# A nanobody against a helical face of a nucleotidyltransferase

The surface covered by this nanobody was a helical patch on a nucleotidyltransferase from Alphaproteobacteria. It mixed acidic side chains with hydrophobic ones and a few very small residues.

Target sequence: MMHPFYDNKINLEGIKYLFELLSAYQMGTVSLPVLADKLDTARSGLIFPEKEWLDTYCKFWGAIEECNALALDAGQTSVLPEHQQFLDDTVIKLQRFFSNTFPVQNQSKV

Starting nanobody: QVQLVESGGGLVQAGDSLRLACAASGITSSLFGMGWFRQAPGKEREYIARISLYLGTAYYADSVKGRYTISRDNAKNTAYLQMNSLKPEDTANYYCAASLRRGRDSSESAYDYWGQGTQVTVSS

Predicted starting complex, target first:
């Protein structure tokens, strides 16, 4: 029923940090390149993530990193205007994904 | 593993249109882009176009801008190349390629998977 990944305090704290990182991006205190970098590097700190959870996380990271890479290719660190709505939606969906990661008995701590 | 299968090549006359398709099969979800290259006899392989699989944004080499359109089917990891106003100098073997690298890099080394090619011949 519950995979050990979901009952590991290191993973819970890591996901909480990532949720707050997304919030900081939305408030403008974290730039897009920093967000993309920290999402990539924080992944390696998760303890044996469940395969399907990791696959979903990587799709969200991939979408954010593509926005970052295309902005950098255009010589800027802010998202390209034509990608703004997609990026905003992706960030919101990733926050929801993190909030839903914990079983019902643990949701009050997110 | 990722396999790329091109279709739609053939013999056409100058001024005609042709649509190529490239389907990626396999179990990878980490592809960032698909693109097209071409190689005319005795020439080096030339970048044509790339589409972002996440964003749908298309990029083109200057040599084909305005005549070719790259598009994708989000559900199938399939890219299409619509070629209009074809000229004899468009005669080439057209290769589909797929990339694990984000962004719009147009170099051959940025592409990790390649199809076997489909011949397009444009007669005058």
């Amino acid at each position: 029923m519950m995979h050990p990944f979901y009952d590991n305090k290191i993973n819970l704290e890591g996901i909480k940090y990532l949720f707050e990182l997304l919030s900081a991006y939305q408030m403008g205190t974290v730039s897009l390149p920093v967000l993309a970098d920290k999402l990539d590097t924080a992944r390696s700190g998760l303890i044996f993530p469940e395969k399907e959870w990791l696959d979903t996380y990587c799709k969200f990271w991939g979408a954010i990193e593509e926005c970052n890479a295309l902005a950098l290719d255009a010589g800027q660190t802010s998202v390209l205007p034509e990608h703004q709505q997609f990026l905003d939606d992706t960030v919101i969906k990733l926050q929801r994904f993190f909030s839903n990661t914990f079983p019902v008995q643990n949701q009050s701590k997110v | 593993q990722v396999q790329l299968v091109e279709s739609g090549g053939g013999l056409v006359q100058a001024g005609d249109s042709l649509r190529l398709a490239c389907a990626a099969s396999g179990i990878t979800s980490s592809l960032f882009g698909m693109g097209w290259f071409r190689q005319a006899p005795g020439k080096e392989r030339e970048y044509i176009a790339r589409i972002s699989l996440y964003l749908g944004t298309a990029y083109y080499a200057d040599s084909v801008k305005g005549r070719y359109t790259i598009s994708r089917d989000n559900a199938k990891n399939t890219a299409y190349l619509q070629m209009n106003s074809l000229k004899p100098e468009d005669t080439a073997n057209y290769y589909c390629a797929a990339s694990l690298r984000r962004g719009r890099d147009s170099s051959e080394s940025a592409y990790d998977y390649w199809g076997q090619g489909t011949q397009v011949t444009v007669s005058s």

All structures were computer models, and every gain or loss of binding was calculated rather than measured. Residues are numbered sequentially along each chain, not by an antibody scheme.

At the start, the binder's CDR1 loop placed S29 against target K59, and F32 against W61, G62 and E66. In CDR2, S52 hydrogen-bonded to target E66, with Y54 and L55 lying alongside. CDR3 reached target E65 through R102 and D73 through R104. Each candidate was made from the current lead, the best design up to that point, and compared with it. In each change, the residue named belongs to the binder.

## The edges of the interface

S106T was worth a look, because it left predicted binding about where it was. Neither serine nor threonine at this CDR3 position made lasting contact with the target, so the added methyl group had little to act on. The backbone hydrogen bond from binder R104 to target D73 disappeared without an evident cost. The starting design remained the lead.

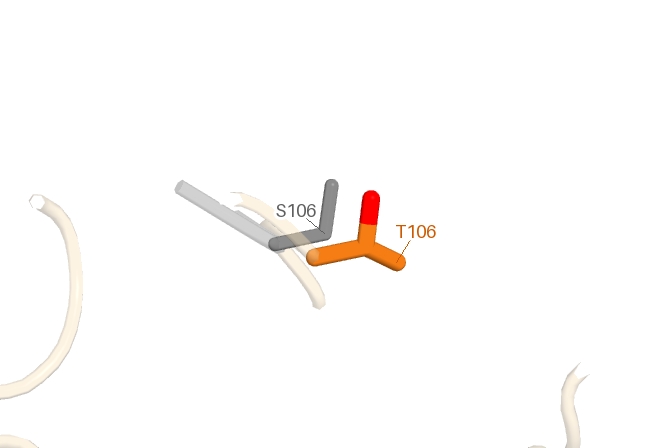
S106T, with no target residue near enough to draw; close-ups show the old side chain in gray, the new one in orange and target residues in blue. The close-ups each come from a single predicted structure, whose polar contacts are dashed; some don't hold up in repeat predictions, and the text doesn't count them.

Relative to the current lead, S29M made the predicted interaction much weaker. The small CDR1 serine had rested against target K59, whereas the methionine variant could not be placed reliably on the target. A longer, nonpolar side chain may have been hard to accommodate there, but no contacts were available to confirm this. Serine was kept.

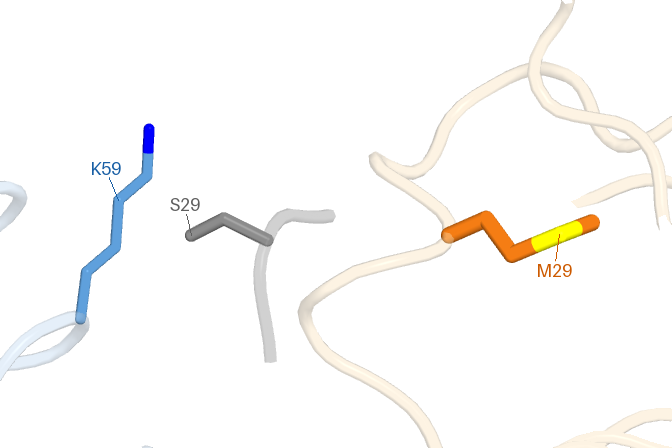
S29M beside target K59, with the variant laid onto the earlier design's pose.

## Around the glutamates E65 and E66

S52T was classed as affinity-enhancing in the calculations. Threonine preserved the serine's hydrogen bond to target E66 and also pressed against that residue. The backbones of binder L53, Y54 and L55 now hydrogen-bonded to E66 as well, suggesting that the branched side chain had settled CDR2 around the carboxylate. This apparently outweighed the loss of the hydrogen bonds from binder T57 to target H83 and from G103 to E66, and of R102's contact with A69. S52T became the current lead.

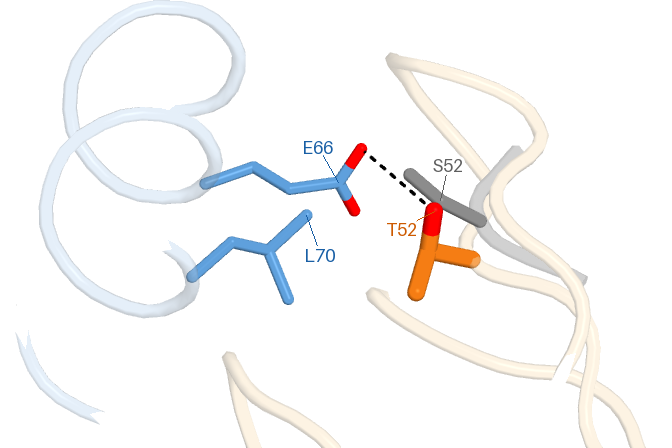
S52T with target E66 and L70.

For this binder, R102N was predicted to hinder binding severely. The CDR3 arginine had lain against target W61 and E65, forming a salt bridge with the latter. Asparagine hydrogen-bonded to E65 and touched A69, but gave up W61 and the charge pairing. Binder F32 also lost contact with target E66, so the cost could not be assigned to the salt bridge alone. The change was dropped.

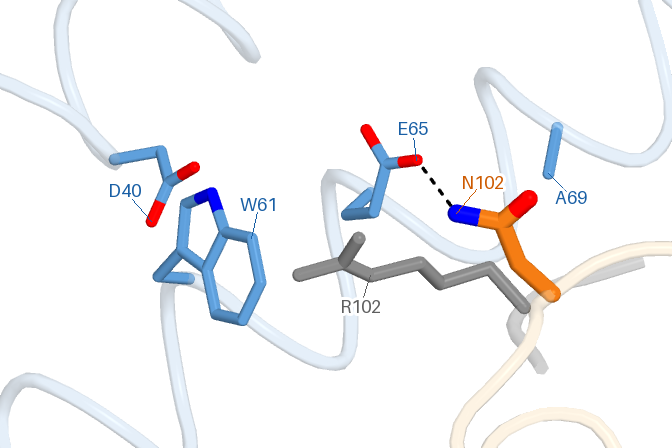
R102N with target D40, W61, E65 and A69.

Following Y54G, the modelled complex was far less stable. The CDR2 tyrosine had covered target K59, G62, A63 and E66, and the glycine variant yielded no dependable binding arrangement. Glycine and alanine leave a shallow stretch on a helix that a broad ring can cover well. Removing the ring probably left that stretch bare, and may also have loosened the loop. Tyrosine stayed.

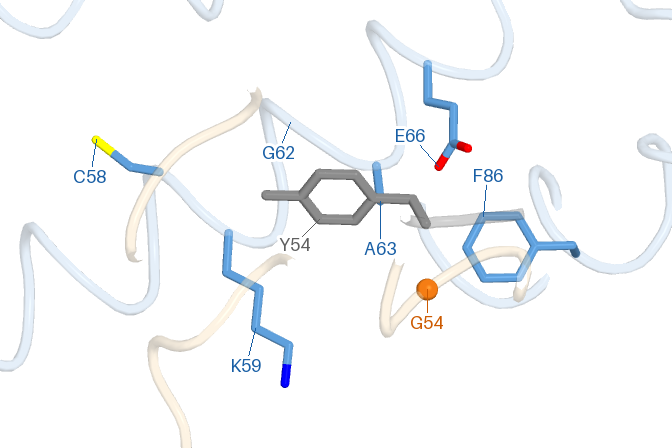
Y54G with target C58, K59, G62, A63, E66 and F86.

The predicted interaction of the R102V variant lost strength against the current lead. Valine touched target E65, E66 and A69, but did not reach W61 or form a salt bridge. In CDR1, binder F32 lost its contacts with E65 and E66, and S29 its contact with C58. The branched side chain may have disturbed the fit of the neighbouring loop, and it was not adopted.

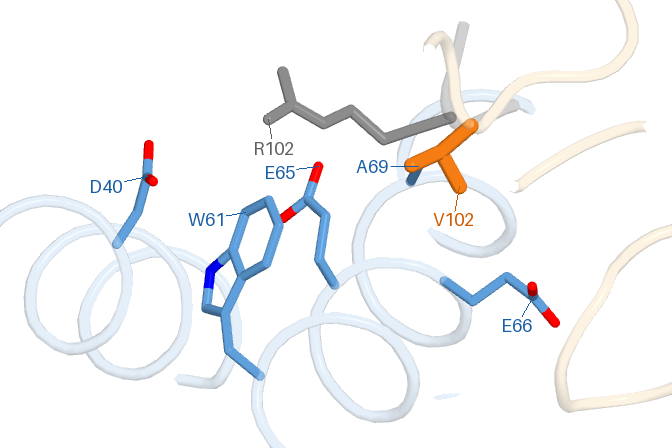
R102V with target D40, W61, E65, E66 and A69.

## The ring-covered patch and its CDR3 flank

Y54S was instructive, because it sharply impaired predicted binding. Serine kept the backbone hydrogen bond to target E66 and added one from its hydroxyl, but rested against only A63. The binder also lost the L53 backbone bond and F32 contact with E66, and the S29 contact with C58. A new polar bond seemed a poor exchange for the area the ring had covered, and the lead was unchanged.

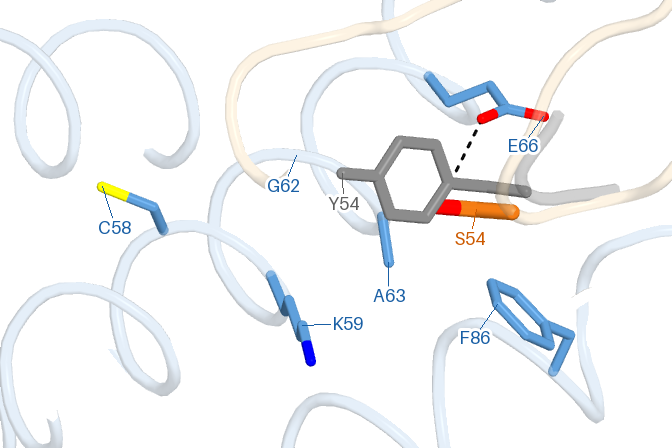
Y54S with target C58, K59, G62, A63, E66 and F86.

Compared with the current lead, F32R made the computed interaction much weaker. The CDR1 phenylalanine had spanned target W61, G62, E65 and E66. Arginine retained only W61 and formed no salt bridge with either glutamate, while binder S29 lost C58. The site appeared to suit a flat, nonpolar ring better than a flexible cation, despite the nearby acids. Phenylalanine was retained.

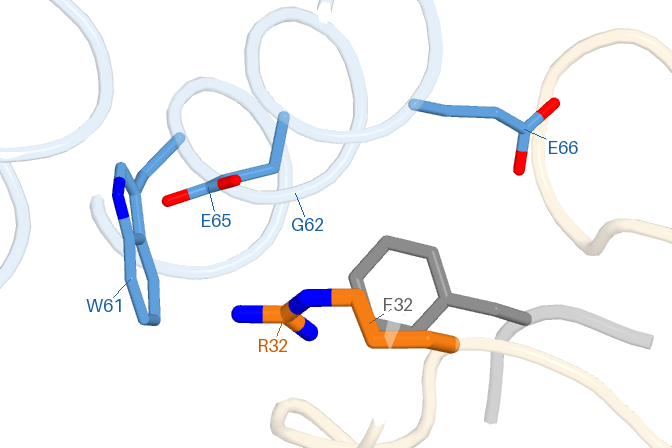
F32R with target W61, G62, E65 and E66.

The prediction for R104L was strongly affinity-reducing. In the lead, this CDR3 arginine hydrogen-bonded through its backbone to target D73. Leucine lay against A69 and L70 instead, and the binder lost the contacts of S29 with C58 and F32 with E66. Leucine has the same backbone groups, so the missing bond suggested a shifted loop, perhaps compounded by the removal of positive charge near an acidic surface. The candidate was set aside.

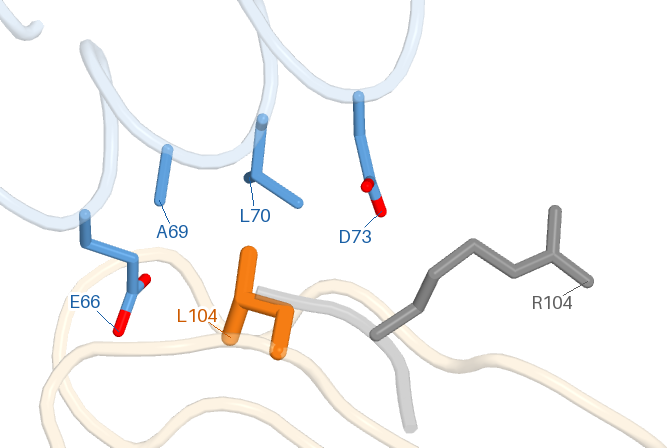
R104L with target E66, A69, L70 and D73.

In this nanobody, Y54V was expected to hinder binding greatly. Valine touched target A63 and F86 and kept the backbone bond to E66, but left K59 and G62 uncovered. Binder R104 gained contact with D73, while S29 lost C58, F32 lost E65 and L53 lost its backbone bond to E66. Hydrophobicity without the ring's reach was apparently insufficient, so tyrosine stayed.

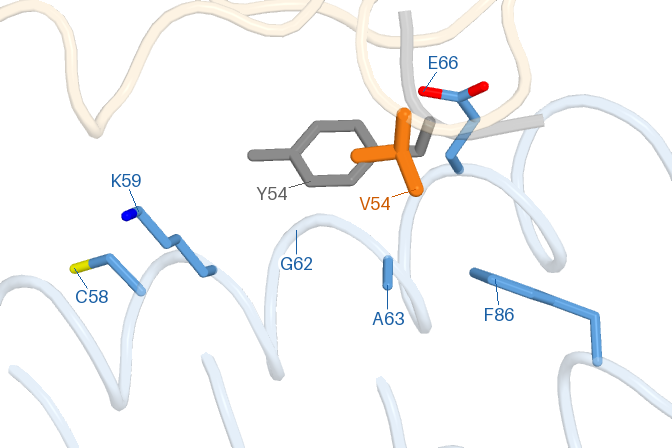
Y54V with target C58, K59, G62, A63, E66 and F86.

## CDR3 and the surface from E65 to D73

After R102H, the complex was predicted to be less stable. Histidine lay against target G62 and E65, without the arginine's salt bridge or W61 contact. Binder Y54 gained contact with F86 and R104 with D73, but S29 lost C58 and F32 lost both glutamates. As with asparagine and valine, the poorer result came with a weakened F32 footprint. The lead stood.

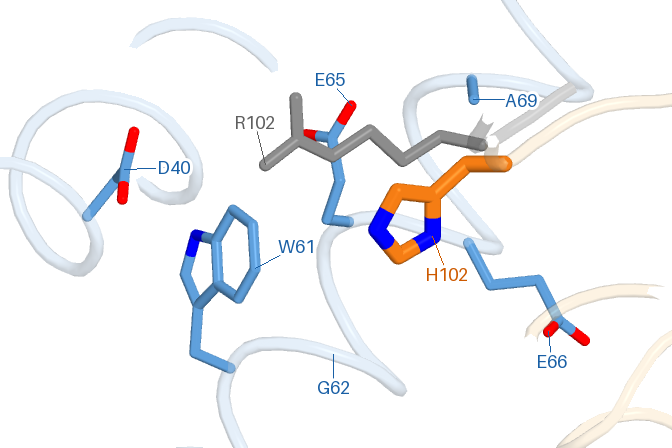
R102H with target D40, W61, G62, E65, E66 and A69.

The G103I variant lost a great deal of predicted strength against the current lead. The glycine had only grazed target A69, L70 and D73, yet with isoleucine no trustworthy placement emerged. Glycine can fit tight spaces and adopt backbone angles that a branched residue resists, and either property might have mattered here. It was kept.

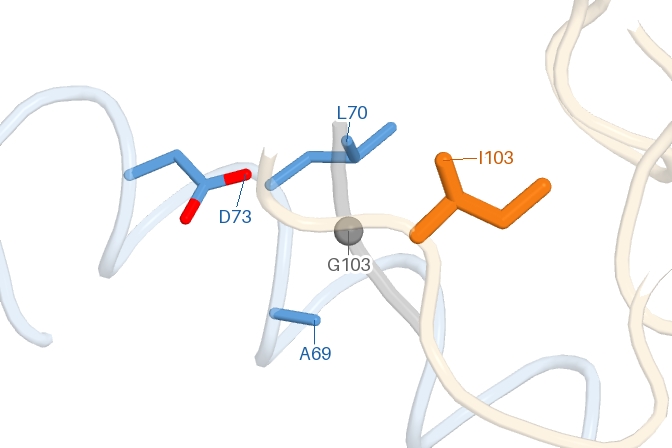
G103I with target A69, L70 and D73, the variant laid onto the earlier design's pose.

L100R deserved attention, because it improved predicted binding. Neither side chain at this CDR3 position held a persistent contact with the target, so the contacts did not explain the gain. Longer-range attraction to the acidic patch or an effect on loop shape were possibilities only. The change was carried forward, making S52T+L100R the current lead.

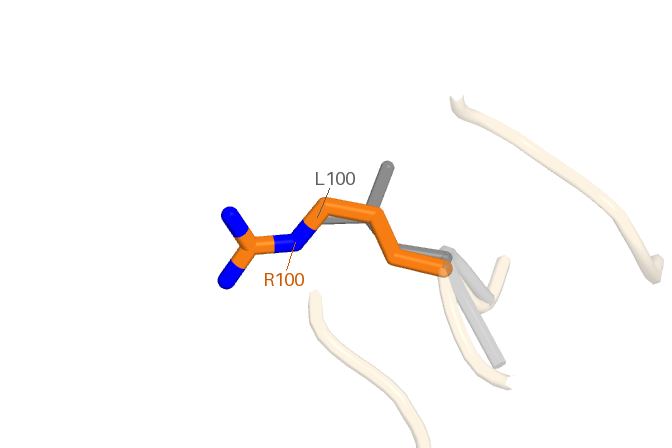
L100R, with no target residue near enough to draw.

Against that lead, Y59T made the modelled interaction much weaker. The CDR2 tyrosine had only brushed target L70, but the threonine variant found no convincing position on the target. So light a contact hardly accounted for the loss, and the ring may also have supported the binder's own loops. Tyrosine was retained.

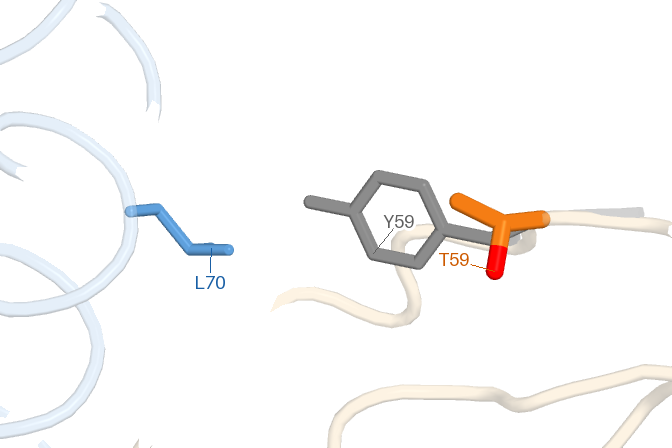
Y59T with target L70.

R102A was rated affinity-enhancing by the calculations. Alanine touched only target E65, giving up the salt bridge and the contacts with W61 and A69. Binder Y59 gained firmer contact with L70 and R104 with D73, although S29 lost C58. Unlike asparagine, valine and histidine, alanine left the F32 contacts intact, so its small size may have let the surrounding residues sit closer. It was also the only one of these tested alongside L100R, which could have offset the lost charge. S52T+L100R+R102A became the current lead.

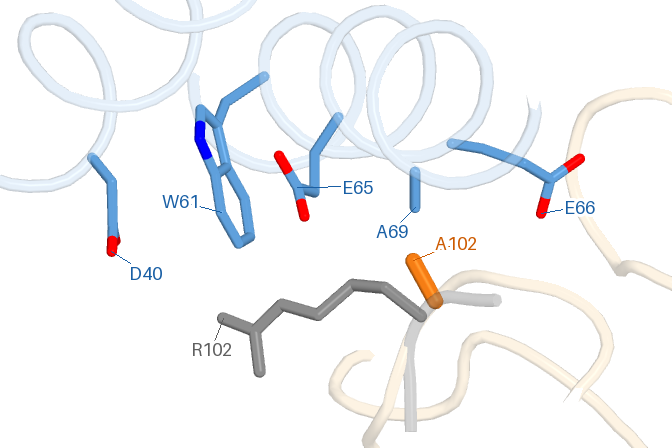
R102A with target D40, W61, E65, E66 and A69.

## CDR2 over G62 and A63

On this background, Y54R hindered predicted binding. Arginine still covered target G62, A63 and E66 and kept the backbone bond to E66, but it lost K59 and made no salt bridge. Its long side chain seemed to replace only part of the ring's surface, and its charge may have been unwelcome near the lysine. The change was not kept.

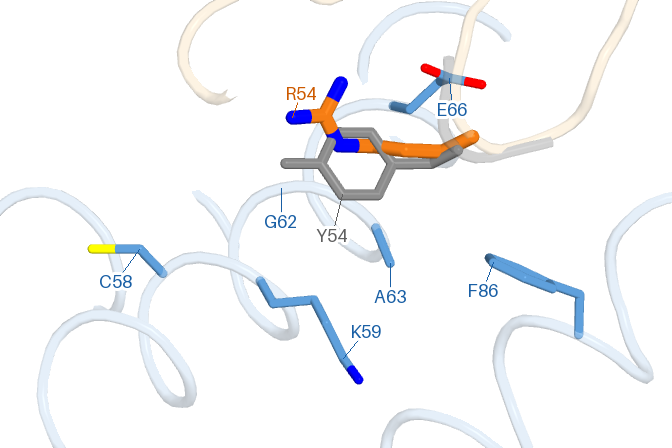
Y54R with target C58, K59, G62, A63, E66 and F86.

Following Y54N, the computed complex was less stable. Asparagine touched target A63 and E66 and hydrogen-bonded to E66 through both side chain and backbone. However, K59 and G62 were uncovered, and binder L53 lost its backbone bond to E66. As with serine, added polar bonding apparently could not replace broad coverage, and the lead was unchanged.

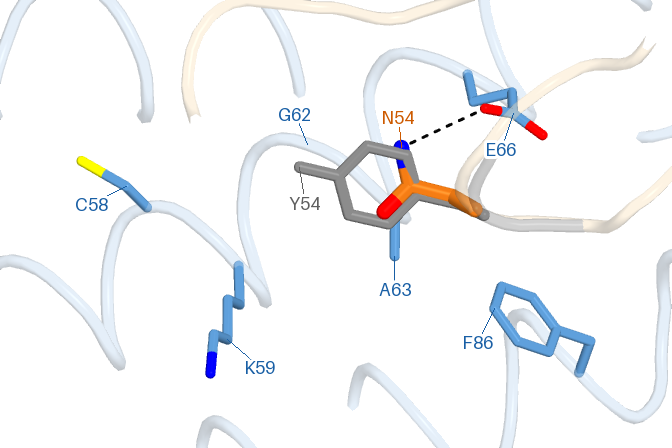
Y54N with target C58, K59, G62, A63, E66 and F86.

## What the target asked of a binder

The best design overall was S52T+L100R+R102A. It was predicted to bind far better than the starting nanobody, with a confidently modelled interface.

Final nanobody: QVQLVESGGGLVQAGDSLRLACAASGITSSLFGMGWFRQAPGKEREYIARITLYLGTAYYADSVKGRYTISRDNAKNTAYLQMNSLKPEDTANYYCAASRRAGRDSSESAYDYWGQGTQVTVSS

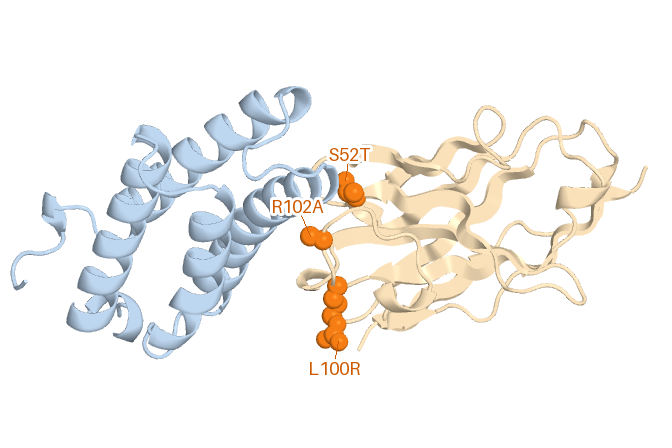
The whole final complex, with the target in pale blue, the binder in pale orange and the side chains that differ from the start as orange spheres.

The predictions favored an interface centred on target E66, held by the hydroxyl of binder T52 and the backbone of L53, Y54 and L55. Around it, they favored aromatic rings: F32 over target W61, G62, E65 and E66, and Y54 over K59, G62, A63 and E66. Binder L55, which was never varied, supplied nonpolar contact with C67, H83 and F86. Farther along the helix, Y59 against target L70 and R104 against D73 were best left in place.

Small residues were preferred at binder positions 29 and 103. Alanine did best at 102, at least alongside arginine at 100, which helped without any lasting target contact.

The predictions argued against trading a ring for a smaller or charged side chain, and against placing bulky hydrophobic residues at 29, 103 or 104. Despite the acidic surface, they favored close fit and an undisturbed grip on E66 over simply setting a positive charge beside each carboxylate.